# Designing a minibinder against a MarR family regulator

The target is a MarR family transcriptional regulator from Burkholderiaceae, possibly a single domain of it.

Target sequence: MRATQYTILSLLAAKGPITMAALADLLSMDRATMGHNLRPLERDGLVTIEVGREDRREREVSLSRLGVKTEAQSKPSWLKAQVHFEQEFGKEDALAMRRLMARIAKLELSADHDAG

Starting binder sequence: SKKKRLIELFKGGALAEYLVALRKGRKNRKKSRKLIRKLLRKLAKKMDLTPEEVVEAFAESDDEDHQEVAEILAEELEEMKAE

Here is the predicted structure of the unmutated complex.
Amino acid sequence: MRATQYTILSLLAAKGPITMAALADLLSMDRATMGHNLRPLERDGLVTIEVGREDRREREVSLSRLGVKTEAQSKPSWLKAQVHFEQEFGKEDALAMRRLMARIAKLELSADHDAG
Amino acid sequence: SKKKRLIELFKGGALAEYLVALRKGRKNRKKSRKLIRKLLRKLAKKMDLTPEEVVEAFAESDDEDHQEVAEILAEELEEMKAE
């Protein structure tokens, strides 16, 4: 399972059903890219995509029962990868990298303005 | 190899977090350029690779997520060379 695919499952596990647009925003993807990433997950029965309850022009994405199980089974390998990264990179350097990534990620909220 | 070691580090949560940040930075290239360059240089130094070798390692992987990382970093590498 690719890191992007697991991230989709993990977000759905944490947040419950959310719109496709909201999920795309969380992953910083355009709609076409989000659709390409969701198609294999829906085909494999890991996610369900339904018309929105309040707005039928929206699509809601949720984890299927198999999706819940698959996310839980993948989580140990996911956590092991982060521990391995910290061990090889060193805790201080890994933290510095995360801070740098967080700074880059904050720029999205102020794309049209200098938020620095 | 050093390249193999690099790719092994960027799996699961580590890869996911890195990639989301790079996508967001790509949307705000003017403001993110300096930060992405710093990220590339820190990674290269830590792995005892050149920035070019870092990009190559990601590009040579069969993983689509690694290939996306390579594309974003390659853009910054070209800018670094051009000053």
């Amino acid at each position: 399972m690719r890191a992007t695919q697991y991230t989709i499952l993990s977000l759905l596990a944490a947040k419950g059903p959310i719109t496709m647009a909201a999920l795309a925003d969380l992953l910083s993807m355009d709609r076409a890219t989000m659709g390409h990433n969701l198609r294999p997950l829906e085909r494999d029965g890991l996610v369900t995509i339904e018309v929105g309850r309040e707005d039928r022009r929206e699509r809601e994405v949720s984890l299927s029962r198999l999706g819940v199980k698959t996310e839980a089974q993948s989580k140990p390998s996911w956590l092991k990868a982060q521990v391995h990264f910290e061990q090889e990179f060193g805790k201080e350097d890994a933290l510095a990298m995360r801070r740098l990534m967080a700074r880059i990620a904050k720029l999205e909220l102020s794309a049209d303005h200098d938020a620095g | 190899s050093k390249k193999k070691r690099l790719i092994e580090l960027f799996k699961g949560g580590a890869l996911a977090e890195y990639l989301v940040a790079l996508r967001k930075g790509r949307k705000n290239r003017k403001k993110s350029r300096k930060l992405i360059r710093k990220l590339l240089r820190k990674l290269a130094k830590k792995m005892d690779l050149t920035p070019e070798e870092v990009v190559e390692a990601f590009a040579e992987s069969d993983d689509e997520d690694h290939q996306e990382v390579a594309e974003i970093l390659a853009e910054e590498l070209e800018e670094m060379k051009a000053e």

All structures and effects on binding described here are inferred by computation, not observed in experiments.

## The target's N-terminus and the region around binder helix 2

Round 1 substitutes D to T at position 65, in binder helix 5, and the design underperforms badly in silico. The aspartate lies against target R2, forms a salt bridge with it, and hydrogen bonds to T4 and to the backbone of A3 and T4. Threonine only grazes T4. A carboxylate suits the exposed backbone NH groups at the start of a helix, and a neutral hydroxyl is probably a poor replacement. The starting design remains the template, the best design so far, on which the next substitution is made.

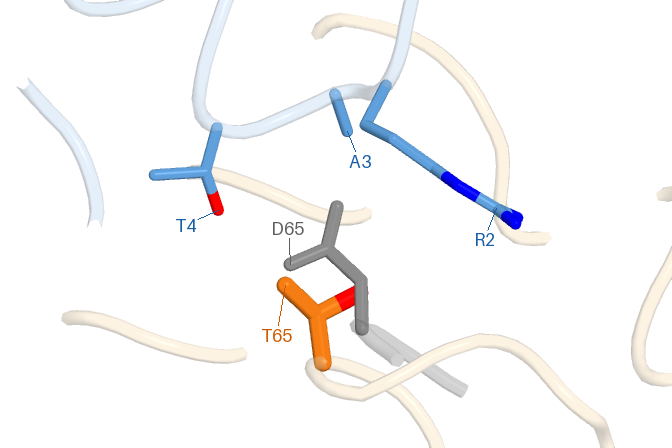
D to T at position 65, with the old side chain in gray, the new one in orange, and target R2, A3 and T4 in blue. Each close-up shows one of several predicted models, with close polar atoms joined by dashes; the text goes by what most predictions agree on, which may be fewer bonds.

In round 2, A to Y at position 21 comes out behind in the prediction and is dropped. This helix 2 alanine rests on target M101. Tyrosine keeps that contact and reaches target A105, while binder G13 gains a backbone hydrogen bond with target W78. These gains do not explain the setback, though the ring may be too bulky for the site.

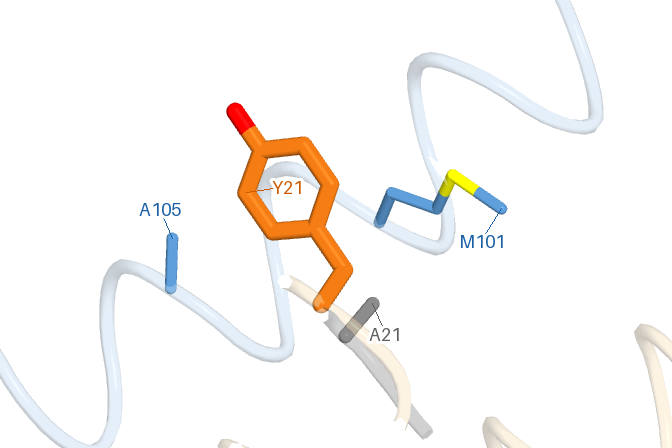
A to Y at position 21, with target M101 and A105.

Round 3 tries A to F at position 16, also in helix 2, and the substitution is predicted to be tolerated. Alanine touches target W78, whereas phenylalanine extends to T7 and L27 as well. Elsewhere, the backbone of binder A14 bonds to target Q82, and binder L39 meets target I104. The added contact brings no clear predicted benefit, and a tie leaves the template unchanged.

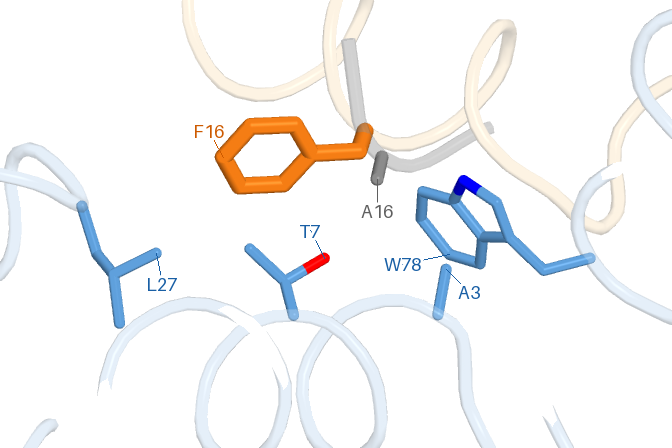
A to F at position 16, with target A3, T7, L27 and W78.

F to I at position 10, in round 4, is predicted to be harmless. From the loop after binder helix 1, either side chain leans on target F85, which suggests that this hydrophobic contact does not require an aromatic ring. The template keeps phenylalanine.

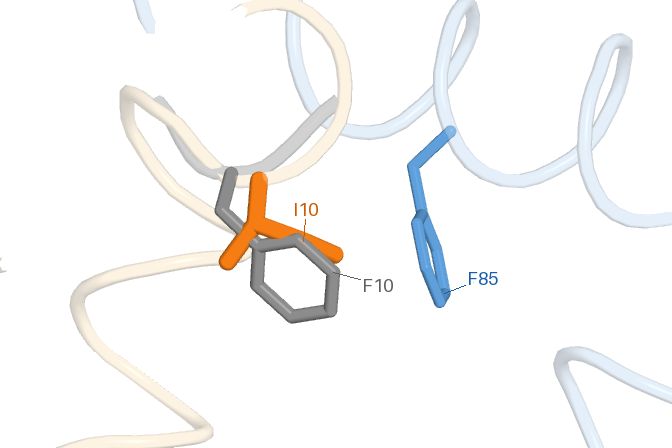
F to I at position 10, beside target F85.

Round 5 makes the substitution D to L at position 65, which is predicted to be severely damaging. The salt bridge to target R2 and the hydrogen bonds to A3 and T4 give way to faint contact with A3 and T4. Leucine resembles aspartate in shape but is nonpolar, so, as with threonine, the missing carboxylate is the likely cause. Aspartate stays.

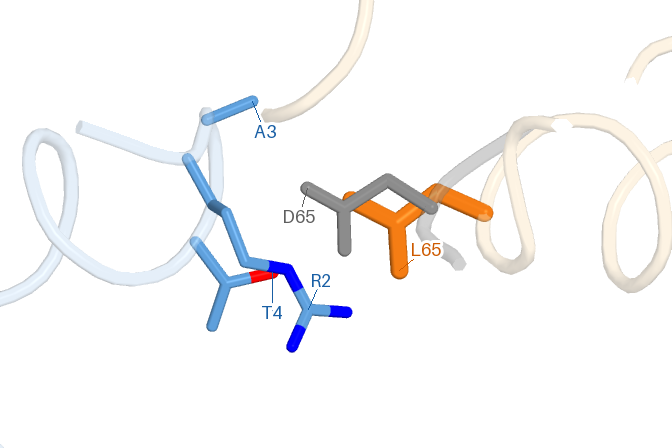
D to L at position 65, with target R2, A3 and T4.

## The surfaces around target M97 and W78

With L to I at position 39, the design of round 6 outperforms the template in silico. Leucine, in binder helix 3, contacts target M97, L100 and M101, and isoleucine retains M97 and L100 in this model. Binder S32 now meets target I104, and binder K42 meets target L100. The branched isoleucine may let the helix settle more comfortably along this hydrophobic surface. I39 joins the template.

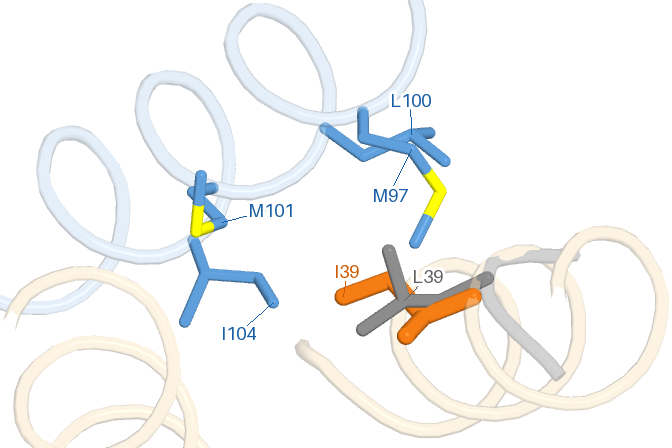
L to I at position 39, with target M97, L100, M101 and I104.

Round 7 introduces G to P at position 13, early in helix 2, and comes out ahead in the prediction. Glycine makes a backbone-to-backbone hydrogen bond with target W78, whereas proline lays its ring against W78 and Q82. Binder A16 and K24 gain contacts with target A3 and S28, respectively. Meanwhile, binder R23 loses its hydrogen bond to target T4, and binder K27 and S32 no longer press against target S28 and I104.

A plausible reading is that proline offers nonpolar surface to the tryptophan and stiffens the start of the helix, outweighing those losses. The template now carries P13 and I39.

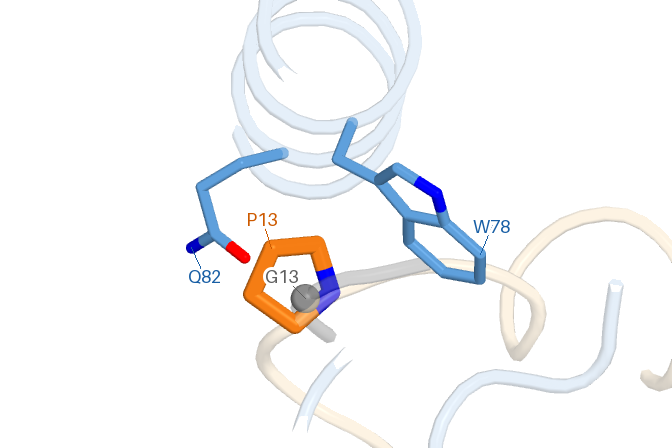
G to P at position 13, with target W78 and Q82.

## Binder helices 1 and 3 and their adjoining loops

In round 8, K to R at position 45 comes out level in the prediction. Neither version of this helix 3 residue holds a lasting contact with the target, and the positive charge is conserved. A hydrogen bond appears between binder K27 and target S28 without evident benefit, and lysine stays.

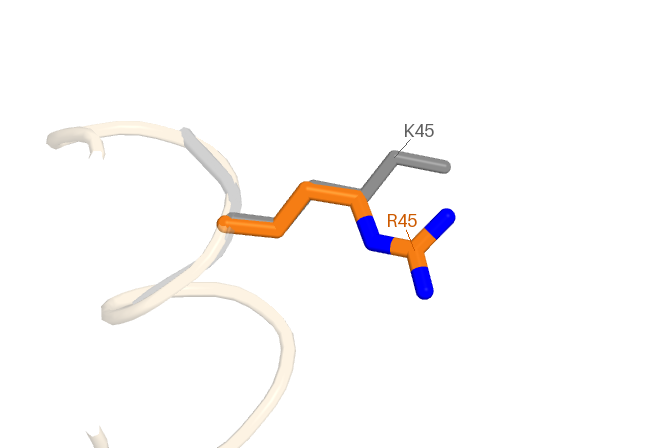
K to R at position 45, with no target residue near enough to show.

Round 9, D to G at position 48, is predicted to be harmless. This binder loop position does not engage the target before or after, which may be why an aspartate is dispensable here, unlike at position 65. The template is unchanged.

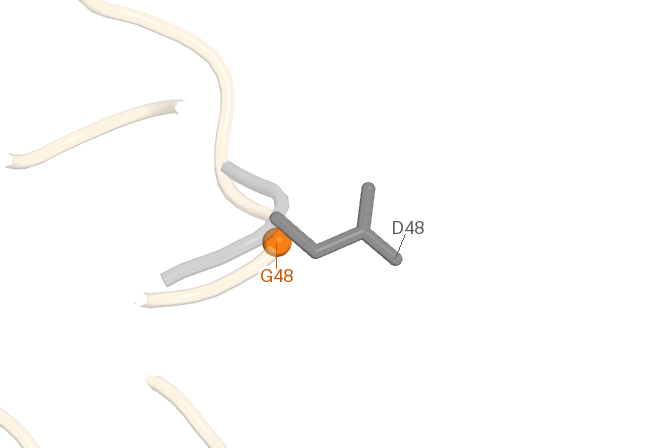
D to G at position 48, with no target residue in drawing range.

For round 10, the substitution is L to I at position 9, and it performs about like the template in silico. The helix 1 leucine sits against target F85 and E88. Isoleucine adds F89, and binder R5 gains a hydrogen bond to the backbone of target E88. Either isomer seems to cover this patch adequately, and leucine is retained.

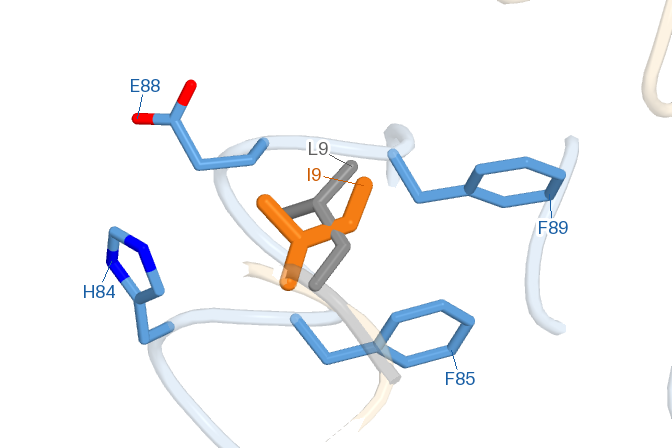
L to I at position 9, with target H84, F85, E88 and F89.

Round 11 tests K to S at position 11, which is predicted to be tolerated. The loop lysine only brushes target A3 and W78, and serine brushes W78 alone. There is apparently little to lose by shortening this side chain. The template keeps lysine.

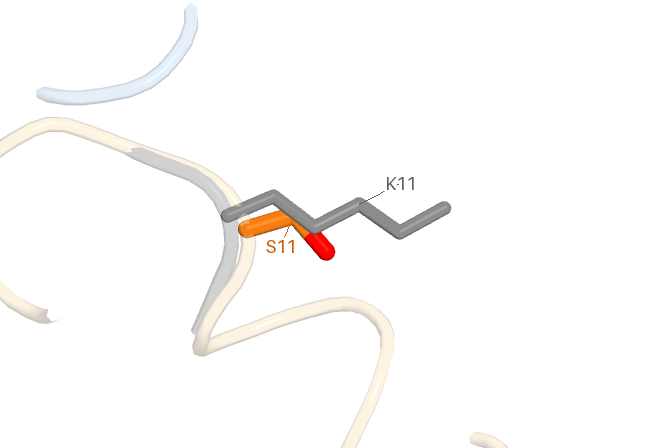
K to S at position 11, with no target residue close enough to draw.

K to L at position 31, in round 12, makes no clear difference in the prediction and is set aside. Both residues reach from helix 3 to target L107. The methylene groups of lysine probably already supply the nonpolar contact that leucine offers.

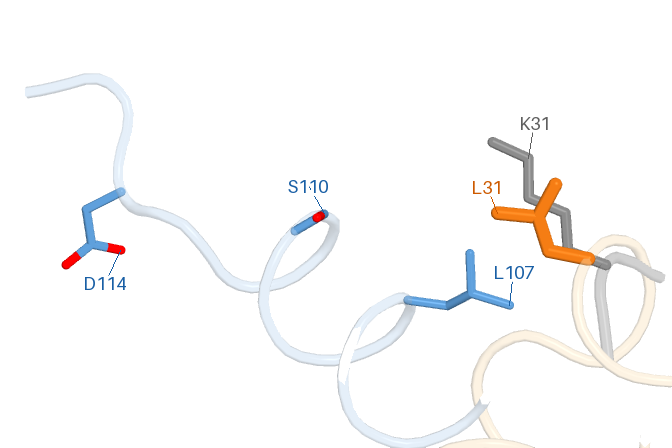
K to L at position 31, with target L107, S110 and D114.

Round 13 brings L to E at position 35, a substitution predicted to be harmless. In helix 3, both side chains lie against target R103 and I104, and glutamate makes no salt bridge with the arginine despite their opposite charges. Binder S32 regains target I104, while binder K27 loses its hydrogen bond to the backbone of target S28. The site may be exposed enough to accommodate a charge. Leucine remains.

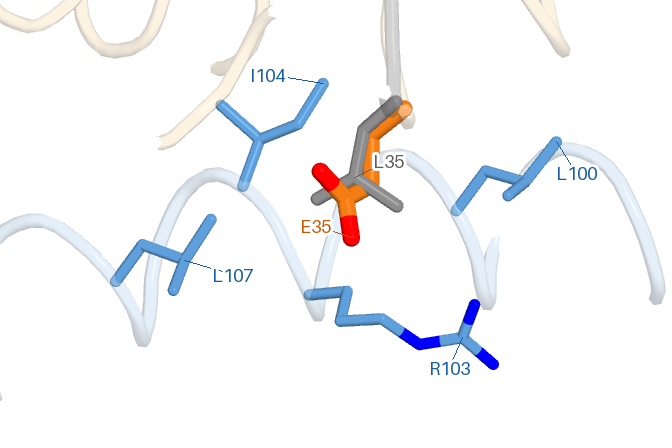
L to E at position 35, with target L100, R103, I104 and L107.

In round 14, L to M at position 43 roughly matches the template in silico and is not adopted. The helix 3 leucine touches target F89 and M97, and methionine keeps only M97. Binder L9 picks up target H84 and F89, perhaps compensating, and binder K27 trades its hydrogen bond to the backbone of target S28 for one to the side chain.

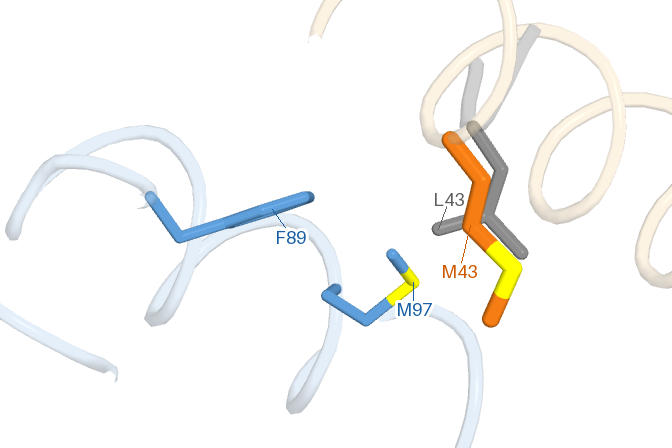
L to M at position 43, with target F89 and M97.

## The target's R2 and S28 loops and its M101 helix

Round 15 substitutes D to P at position 65, and the design comes out far behind in the prediction. Proline only skims target R2 and T4, with none of the aspartate's salt bridging or hydrogen bonding, and binder A16 shifts from target A3 to W78. Threonine, leucine and proline differ widely yet all fare poorly, which points to loss of the carboxylate as the shared cause. The template keeps D65.

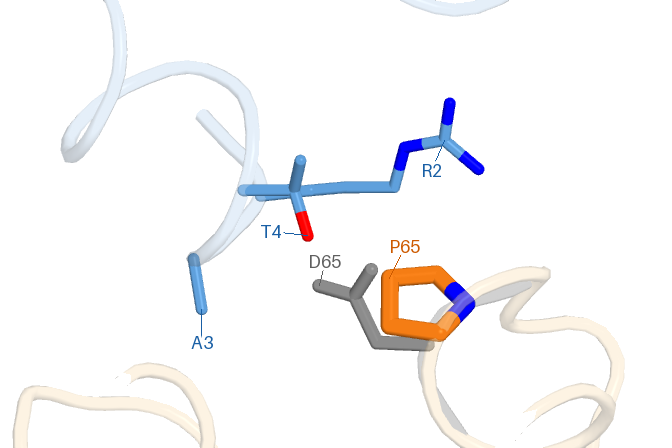
D to P at position 65, with target R2, A3 and T4.

L to Y at position 35 is predicted to be tolerated in round 16. Tyrosine keeps leucine's contacts with target R103 and I104, and binder K42 gains target A96. Since aliphatic, acidic and aromatic residues perform alike, this position appears permissive. Leucine is again retained.

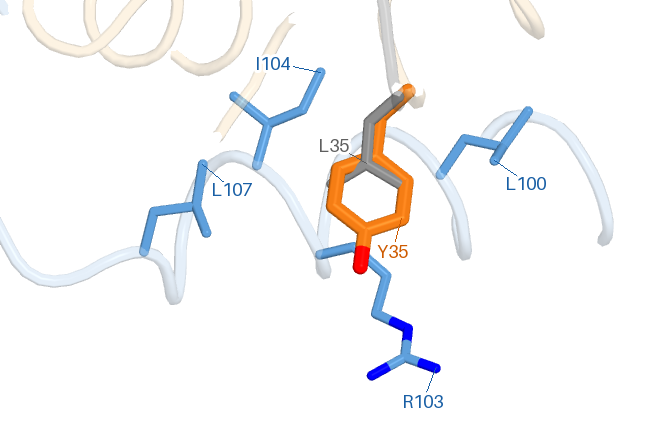
L to Y at position 35, with target L100, R103, I104 and L107.

Round 17 tries K to N at position 27, in helix 2, and draws level with the template in silico. Lysine hydrogen bonds to the backbone of target S28, whereas asparagine finds no stable partner on the target. Binder A16 moves from target A3 to W78. The lost bond seems to contribute little, perhaps because water readily replaces it. Lysine stays.

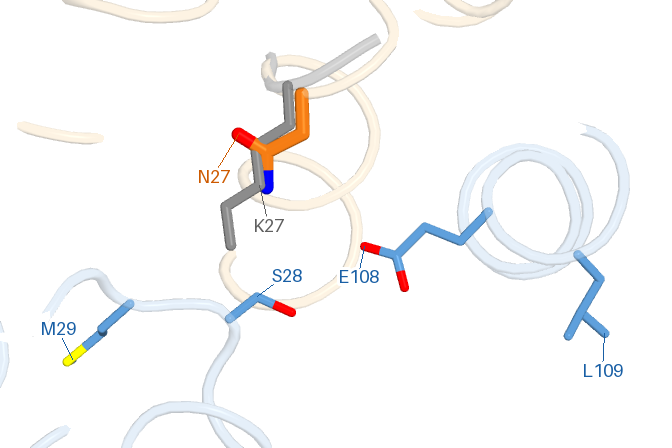
K to N at position 27, with target S28, M29, E108 and L109.

In round 18, Y to L at position 18 is predicted to be advantageous. The helix 2 tyrosine spans target F85, M97 and M101, while leucine touches only M101. Binder A21 gains target I104, binder A16 exchanges target A3 for W78, and binder L22 loses target M101. Although the smaller side chain reaches less of the target, it may allow the whole helix to seat better. L18 enters the template.

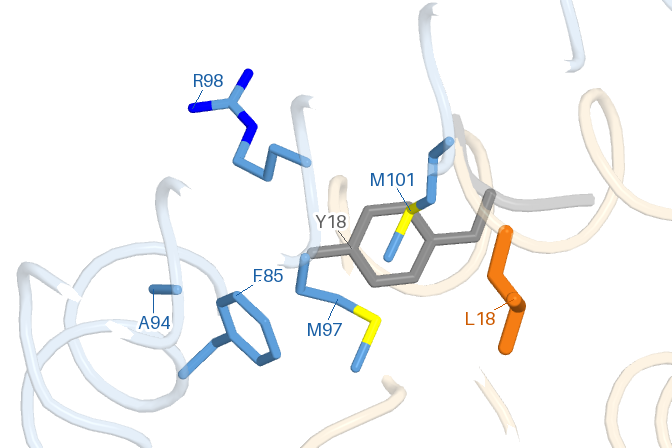
Y to L at position 18, with target F85, A94, M97, R98 and M101.

## The interface as a whole

The best design combines L to I at position 39, G to P at position 13 and Y to L at position 18. It outperforms the starting design in silico by a wide margin, and its interface is predicted with confidence.

Final binder sequence: SKKKRLIELFKGPALAELLVALRKGRKNRKKSRKLIRKILRKLAKKMDLTPEEVVEAFAESDDEDHQEVAEILAEELEEMKAE

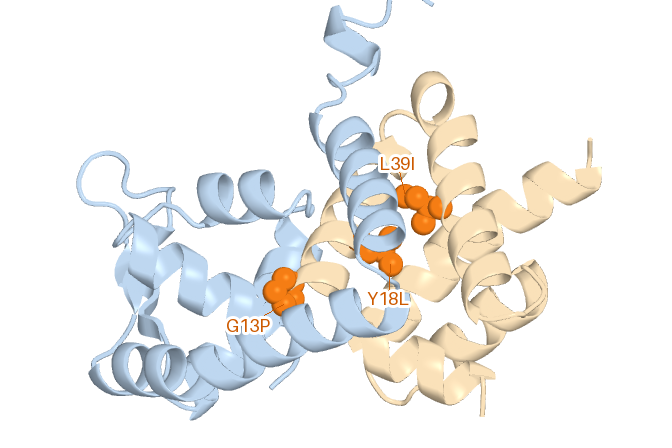
The final complex, with the target in pale blue, the binder in pale orange, and side chains that differ from the start as orange spheres.

The predictions favor, above all, aspartate at binder position 65, where it pairs with target R2 and hydrogen bonds to A3 and T4. Alongside this polar anchor, they favor compact nonpolar side chains on the binder: proline at 13 against target W78 and Q82, leucine at 18 against M101, alanine at 21 against M101 and I104, and isoleucine at 39 against M97, L100 and, in the final model, M101 again.

Binder positions 9, 10 and 43 cover the region of target F85 and F89, and each accepts the alternative hydrophobic residue tried. Binder R5, E17, K46 and E64 form modelled salt bridges with target E88, R98, D93 and R2, respectively, but their importance is untested. The substitutions tried at binder positions 11, 16, 27, 31, 35, 45 and 48 make little predicted difference.

The predictions argue against removing the carboxylate at 65 and against tyrosine at 18 or 21. Near target M101, they favor a modest hydrophobic side chain over a larger ring, even when the ring reaches more of the target.